User: The target is a DUF3143 domain-containing protein from an unclassified Geminocystis, possibly just one domain: MPKLNPNSPLYNFPLPEIENWLKQMGCEQNPQQLNCWYIKKLEWEAEITLEIEDLNVNYLNAGADGSDIKRVFRYSLSRRDIEDAVFSGP

The starting binder is a nanobody: QVQLVESGGGLVQAGDSLRLSCAASGRISSLYEMGWFRQAPGKERERVASIDLILQKIDYADSVKGRFTISRDNAKRTLYLQMNTLKPEDTAVYYCAAVSLDQDLYWGQGTQVTVSS

Backbone model:
């Protein structure tokens, strides 16, 4: 099969390809909750949860008051758009 | 395990240039982000410049845009910061930092940059 274009909607990617993409971006899967992923960057960290219809991002302690910042991305968005939005940080 | 060692700091006059180097050693193939931070006395550490090694995106603090340039040696793991048109407010300890795929955060020991007016 031809490889999927990163501009294709994320829902077109099989789950194993999404998981490999998250690993390549530097994320680590939570062994106790397999749909949850974690990434630590130089200035921020986030939990990424693969829900049924969307990708949820929780940027830990990213608010000015130390609160979390939560974002939701529909799987109809392309992998490239989600990648750019999520991994640019809060 | 990664080790970062900065060099190139010193005392210069306003308007001068300096080039900082950060030599990375150890298991460096796992690194996915690198950057320069600085901390002036009594202030919080702030990002100066960073490069995402996966997305190949460079980001600069507004205060250094147009004056500083981050770069790295091709495939090797030396990170550079070219600092032009230095100002007294650039005075700080400059730190090299990196993040690995195992979520480990690495910092160098820092190199002092002092810019006199």
């Amino acid at each position: 099969m031809p490889k999927l274009n990163p501009n294709s909607p994320l829902y077109n990617f099989p789950l194993p390809e999404i998981e490999n993409w998250l690993k390549q971006m530097g994320c680590e899967q939570n062994p106790q909750q397999l749909n949850c992923w974690y990434i630590k960057k130089l200035e921020w960290e986030a939990e990424i949860t693969l829900e049924i219809e969307d990708l949820n991002v929780n940027y830990l302690n990213a608010g000015a008051d130390g609160s979390d910042i939560k974002r939701v991305f529909r799987y109809s968005l392309s992998r490239r758009d989600i990648e750019d939005a999520v991994f640019s940080g809060p | 395990q990664v080790q970062l060692v900065e060099s190139g700091g010193g005392l210069v006059q306003a308007g001068d240039s300096l080039r900082l180097s950060c030599a990375a050693s150890g298991r460096i193939s796992s690194l996915y982000e690198m950057g320069w931070f600085r901390q002036a006395p009594g202030k919080e550490r702030e990002r100066v410049a960073s490069i995402d090694l996966i997305l190949q995106k460079i980001d600069y603090a507004d205060s250094v845009k147009g004056r500083f340039t981050i770069s790295r040696d091709n495939a090797k793991r030396t990170l550079y910061l070219q600092m032009n048109t230095l100002k007294p407010e650039d005075t700080a300890v400059y730190y090299c930092a990196a993040v690995s795929l195992d979520q480990d955060l690495y910092w160098g020991q820092g190199t002092q940059v002092t810019v006199s007016s």

Where do they meet?

Model: At the target's strand Y38–K40, loop residues G26 and K41–E43, and helical residues M25, E83 and D84. The binder's E33 and D52 form salt bridges with target K41, while its F37 and R47 meet target L42 and E43. Numbering is sequential along each chain, not an antibody scheme. All structures and outcomes here come from computation, not experiment.

User: Is a variant with Q103F and L105V worth pursuing?

Model: Not for binding, which is predicted to stay about level. In CDR3, F103 gives up glutamine's hydrogen bonds to the target's G26 and K40 backbone but adds contact with E28 and I39, while V105 settles against target K40. Added packing may offset the lost bonds.

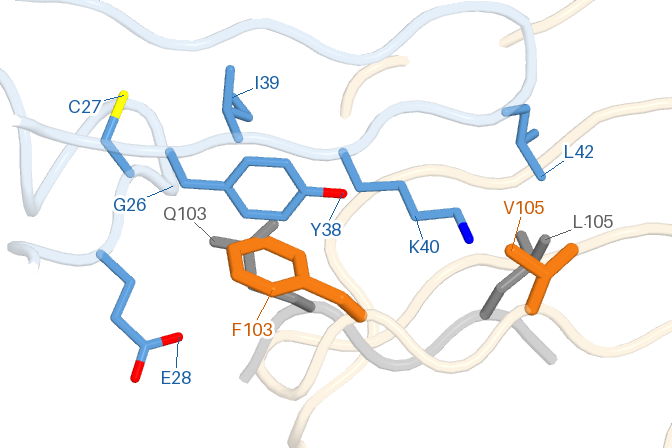
Q103F and L105V near target G26, E28 and Y38–K40, with old side chains gray, new ones orange and target residues blue. These views use one predicted model apiece and draw its polar contacts as dashes; the text goes by what most predictions agree on, which may be fewer bonds.

User: Does L55R improve binding?

Model: Yes, the predicted gain is large, making this the running best. In CDR2, leucine lies against target M25 and E83; arginine keeps M25 and reaches F87 instead. Its long, positive side chain plausibly suits a helix that also carries the acidic E83 and D84.

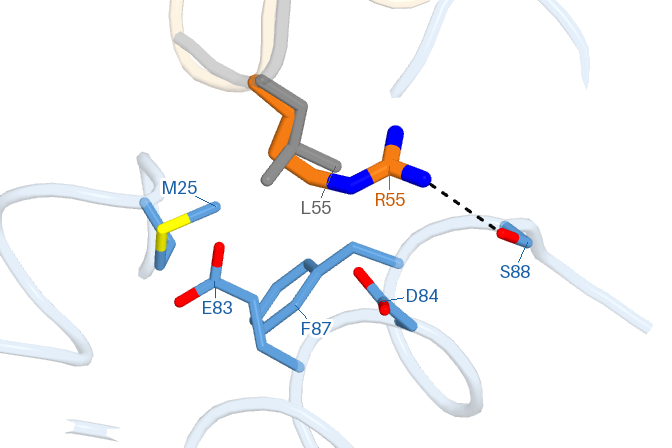
L55R beside target M25, E83, D84 and F87.

User: True or false: with V99I, the binder falls behind the running best.

Model: False; it is predicted to bind about as well. The larger CDR3 side chain adds target K40 to its contacts with K41 and L42, and binder Q103 shifts a hydrogen bond from the K40 backbone to that of Y38. The change is not kept.

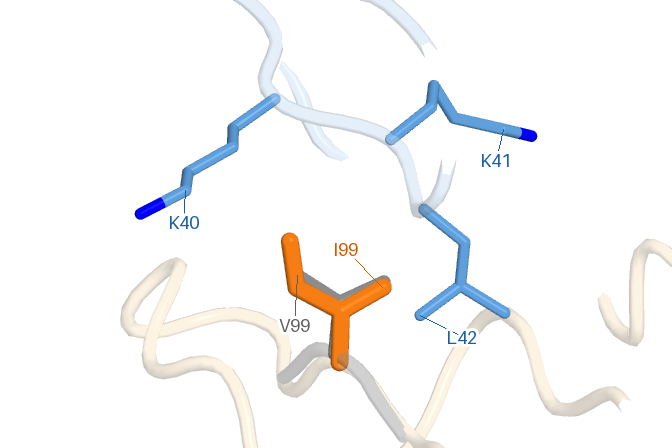
V99I beside target K40, K41 and L42.

User: Is I54M worth pursuing?

Model: Not for binding; the prediction hardly moves. Methionine keeps this CDR2 position's contact with target M25 and extends to Q24, but the extra reach seems to add little.

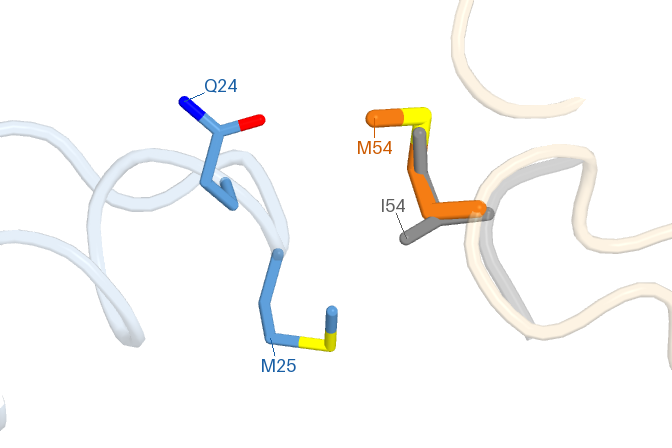
I54M beside target Q24 and M25.

User: Does R55F improve binding?

Model: No, predicted binding is far worse. Arginine rests against target M25 and F87, whereas the phenylalanine variant cannot be placed reliably. A rigid, uncharged ring may fit poorly here despite those hydrophobic neighbours.

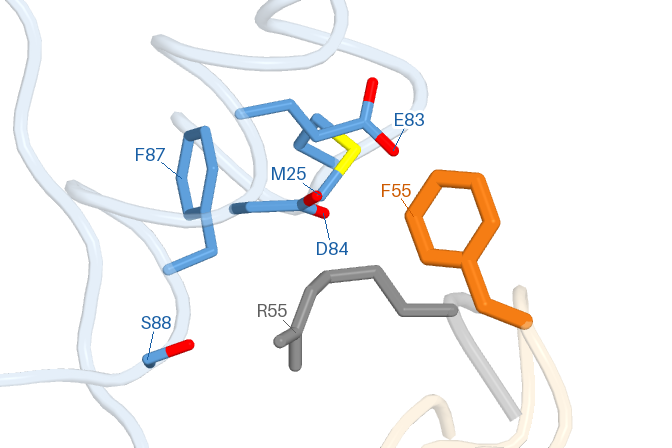
R55F with target M25, E83, D84 and F87.

User: True or false: A97V with A98F weakens binding.

Model: True, and by a lot in the prediction. Both alanines, at the base of CDR3, only graze target L42, and the variant has no dependable binding position. Added bulk may crowd the interface or distort the loop, though neither change is isolated.

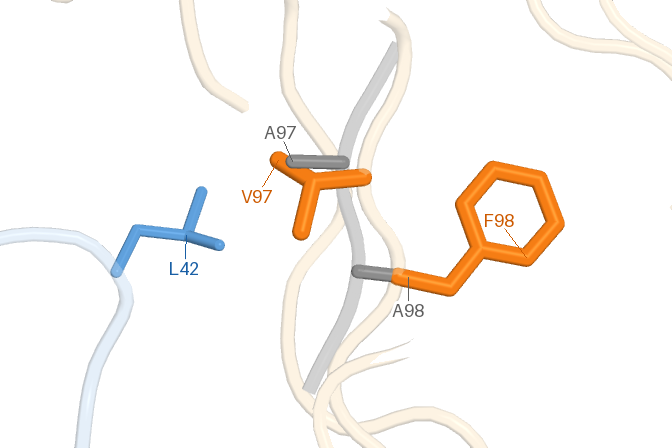
A97V and A98F near target L42.

User: Is D52F with R55P worth pursuing?

Model: No, it is predicted to bind far worse, and the model finds no convincing arrangement. The pair removes the aspartate that bridges to target K41 and the arginine that meets M25 and F87. Proline could also bend CDR2, but the effects cannot be separated.

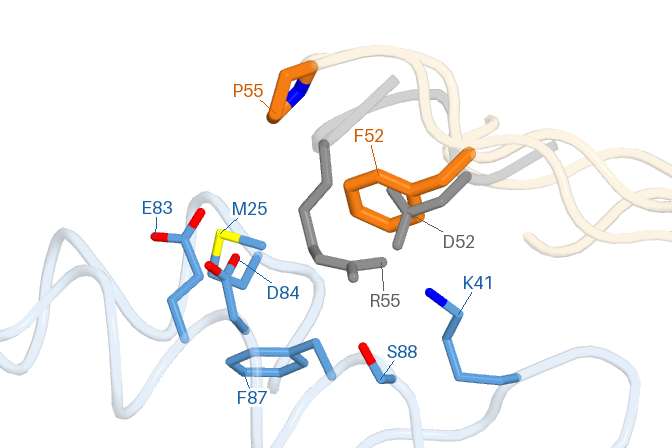
D52F and R55P laid onto the earlier design's pose, near target M25, K41 and F87.

User: Does I54V with Q103H improve binding?

Model: Yes, predicted binding improves, and both enter the running best. V54 still touches target M25. H103 keeps the hydrogen bond to the target's G26 backbone and the contacts with Y38 and K40, loses the bond to K40, and gains contact with E28. A polar ring can both pack and hydrogen-bond, which may help, but either change could be responsible.

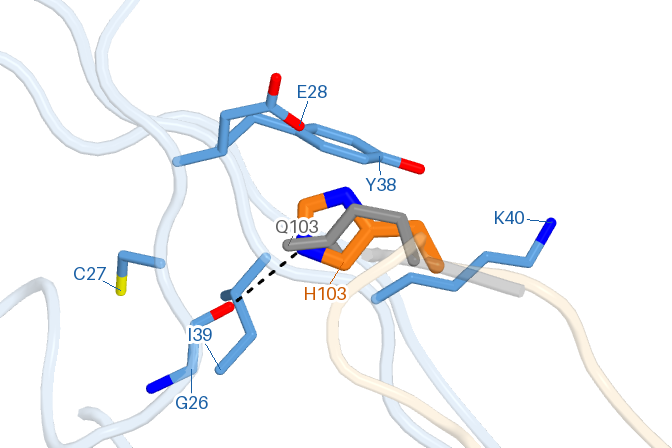
Q103H beside target G26, E28, Y38 and K40.

User: True or false: K57R weakens binding.

Model: False; predicted binding is about the same. In the running best, this CDR2 lysine only brushes target D84, and arginine forms a salt bridge with it. Competition from water may limit that bridge's value. Lysine stays.

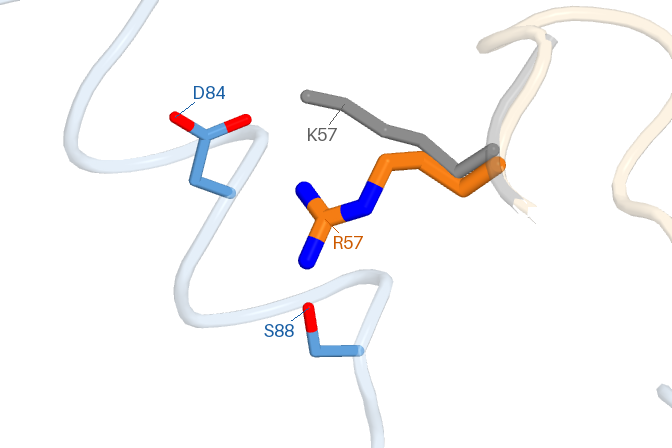
K57R near target D84 and S88.

User: Is D52F alone worth pursuing?

Model: No, it is predicted to bind worse. Phenylalanine contacts target M25, K41 and F87 but sacrifices aspartate's salt bridge to K41, although binder E33 gains one. Binder R55 also loses its hold on target F87, moving toward E83 and the like-charged R79. The ring seems to displace a useful neighbour.

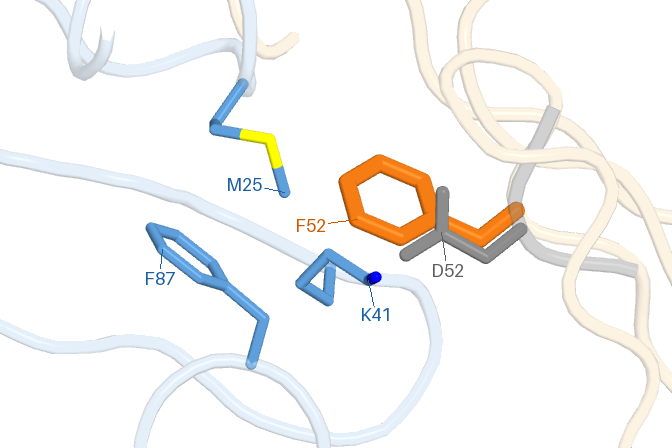
D52F beside target M25, K41 and F87.

User: Does A97Y improve binding?

Model: No, the prediction is far worse. Alanine sits against target L42, and with tyrosine no trustworthy complex emerges. There is probably too little room for a ring.

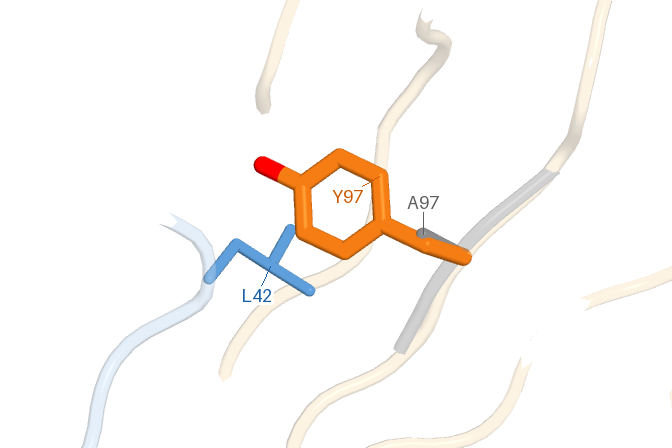
A97Y laid onto the earlier design's pose, near target L42.

User: True or false: R55E with L101N weakens binding.

Model: True; the predicted loss is large. E55 keeps target M25 but loses arginine's packing and backbone hydrogen bond at F87, and puts a negative charge near E83. In CDR3, position 101 swaps a faint contact with target G26 for one with E28, while binder Y32 loses contact with target I39–K41. Repulsion is a likely contributor, though L101N may share the blame.

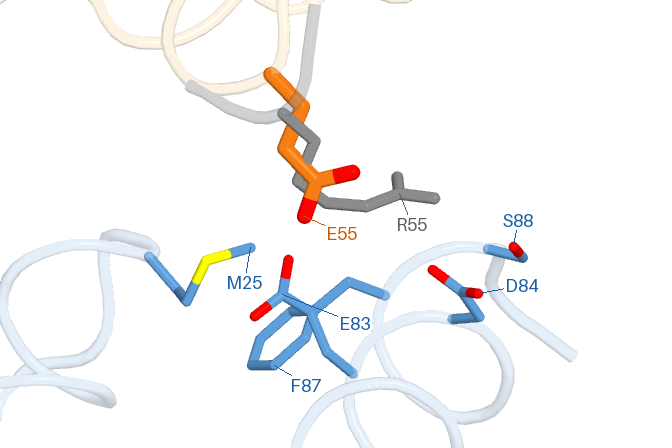
R55E beside target M25, E83, D84 and F87.

User: Is V99I with L101F worth pursuing?

Model: Yes, it is predicted to bind better and becomes the running best. I99 again adds target K40, and F101 lies against target G26, which leucine hardly reaches. Glycine leaves its backbone open to a flat ring. V99I was neutral on an earlier design, which points to L101F, although the two may cooperate.

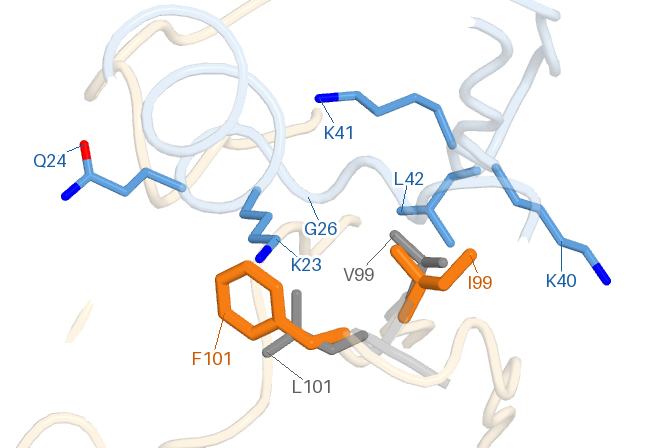
V99I and L101F near target G26 and K40–L42.

User: Does Y32L improve binding?

Model: Yes, predicted binding improves, and the change is kept. In CDR1, leucine retains target G26 but drops tyrosine's contacts with I39 and K41 and its hydrogen bond to the K40 backbone. These losses do not explain the gain.

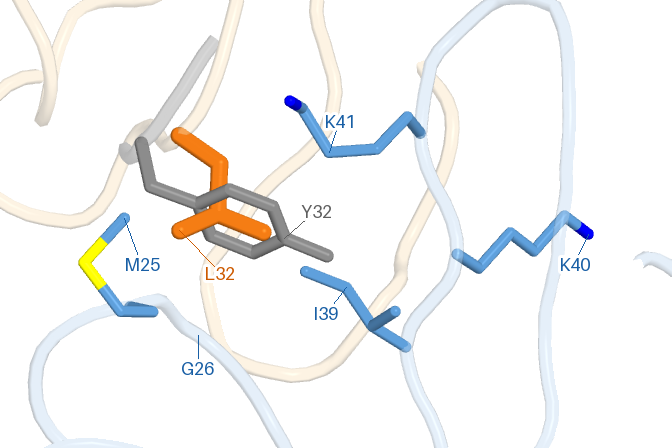
Y32L near target G26 and I39–K41.

User: True or false: L32F with M34P weakens binding.

Model: True; it is predicted to bind far less well. F32 meets target K41 instead of G26, while position 34 only skims target L42 either way. Proline may disturb the strand leaving CDR1, but the ring at 32 could also matter.

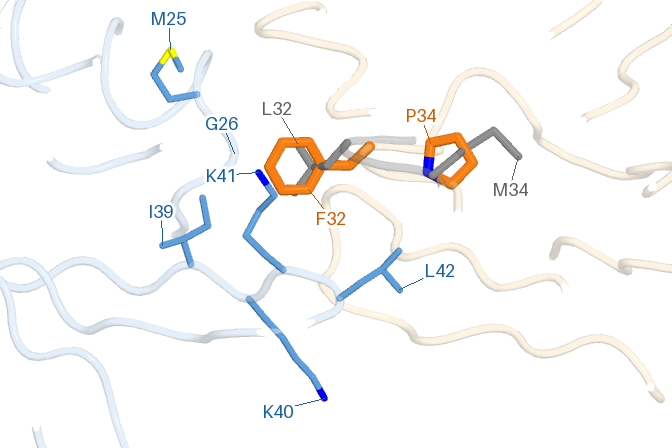
L32F and M34P near target G26, K41 and L42.

User: Is G35R worth pursuing?

Model: No, predicted binding is far worse, with no reliable placement. The binder's glycine lies just within reach of target L42, so a long, charged side chain probably crowds that hydrophobic residue.

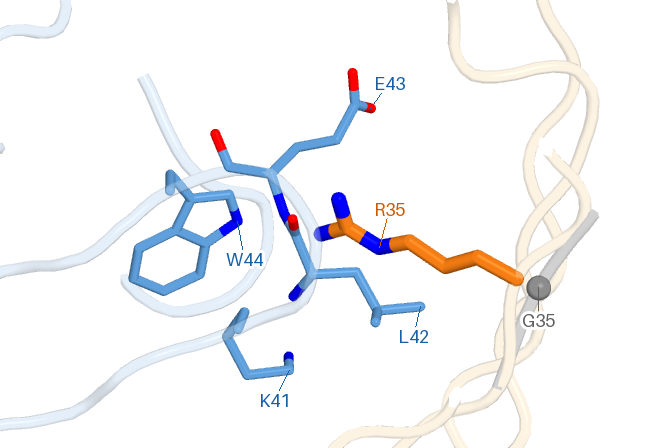
G35R laid onto the earlier design's pose, near target K41–W44.

User: Does H103F improve binding?

Model: No, it is predicted to be roughly neutral, so histidine stays. Phenylalanine keeps target Y38, I39 and K40 and adds E28, but loses the hydrogen bond to G26. Binder R55 also trades its bond to target S88 for contact with E83. As in the first round, packing may compensate for lost bonds.

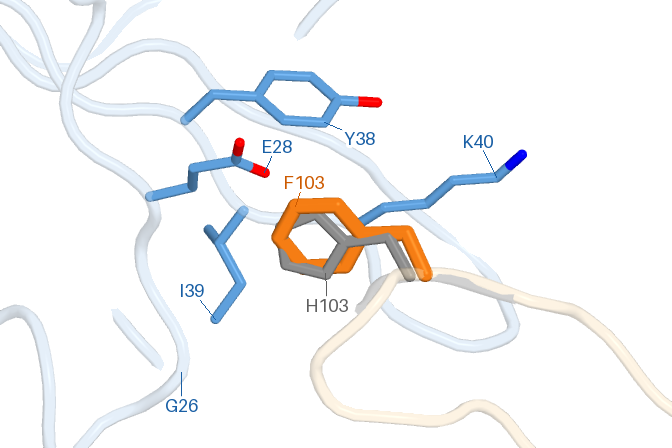
H103F beside target G26, E28 and Y38–K40.

User: Which design is best overall?

Model: The one carrying Y32L, I54V, L55R, V99I, L101F and Q103H. It is predicted to bind far better than the start, with a confidently modelled interface: QVQLVESGGGLVQAGDSLRLSCAASGRISSLLEMGWFRQAPGKERERVASIDLVRQKIDYADSVKGRFTISRDNAKRTLYLQMNTLKPEDTAVYYCAAISFDHDLYWGQGTQVTVSS

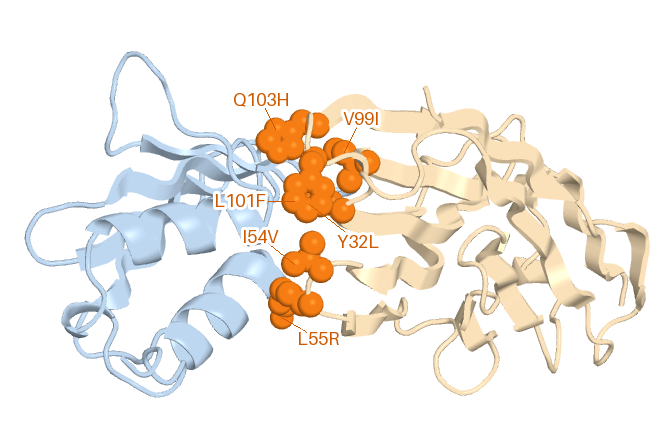
The final complex, with the target pale blue, the binder pale orange and side chains that differ from the start as orange spheres.

User: What does this target want from a binder?

Model: The predictions most clearly favor arginine at binder position 55. In the final model it lies against target M25 and F87, forms a salt bridge with D84, and hydrogen-bonds to S88 and the F87 backbone. They also favor aspartate at 52, paired with target K41. Binder E33, F37 and R47 hold the target's K41–E43 loop throughout, though none is varied.

Around target G26 and Y38–L42, the favored combination is leucine at binder 32, isoleucine at 99, phenylalanine at 101 and histidine at 103, with valine at 54 against target M25. Of these, only leucine shows a gain on its own, and 103 also tolerates phenylalanine.

The predictions favor keeping binder 35 and 97 small beside target L42, and avoiding phenylalanine at 52 or 55. Glutamate at 55, proline at 34 or 55, and phenylalanine at 32 or 98 are suspect too, though each appears only alongside another change.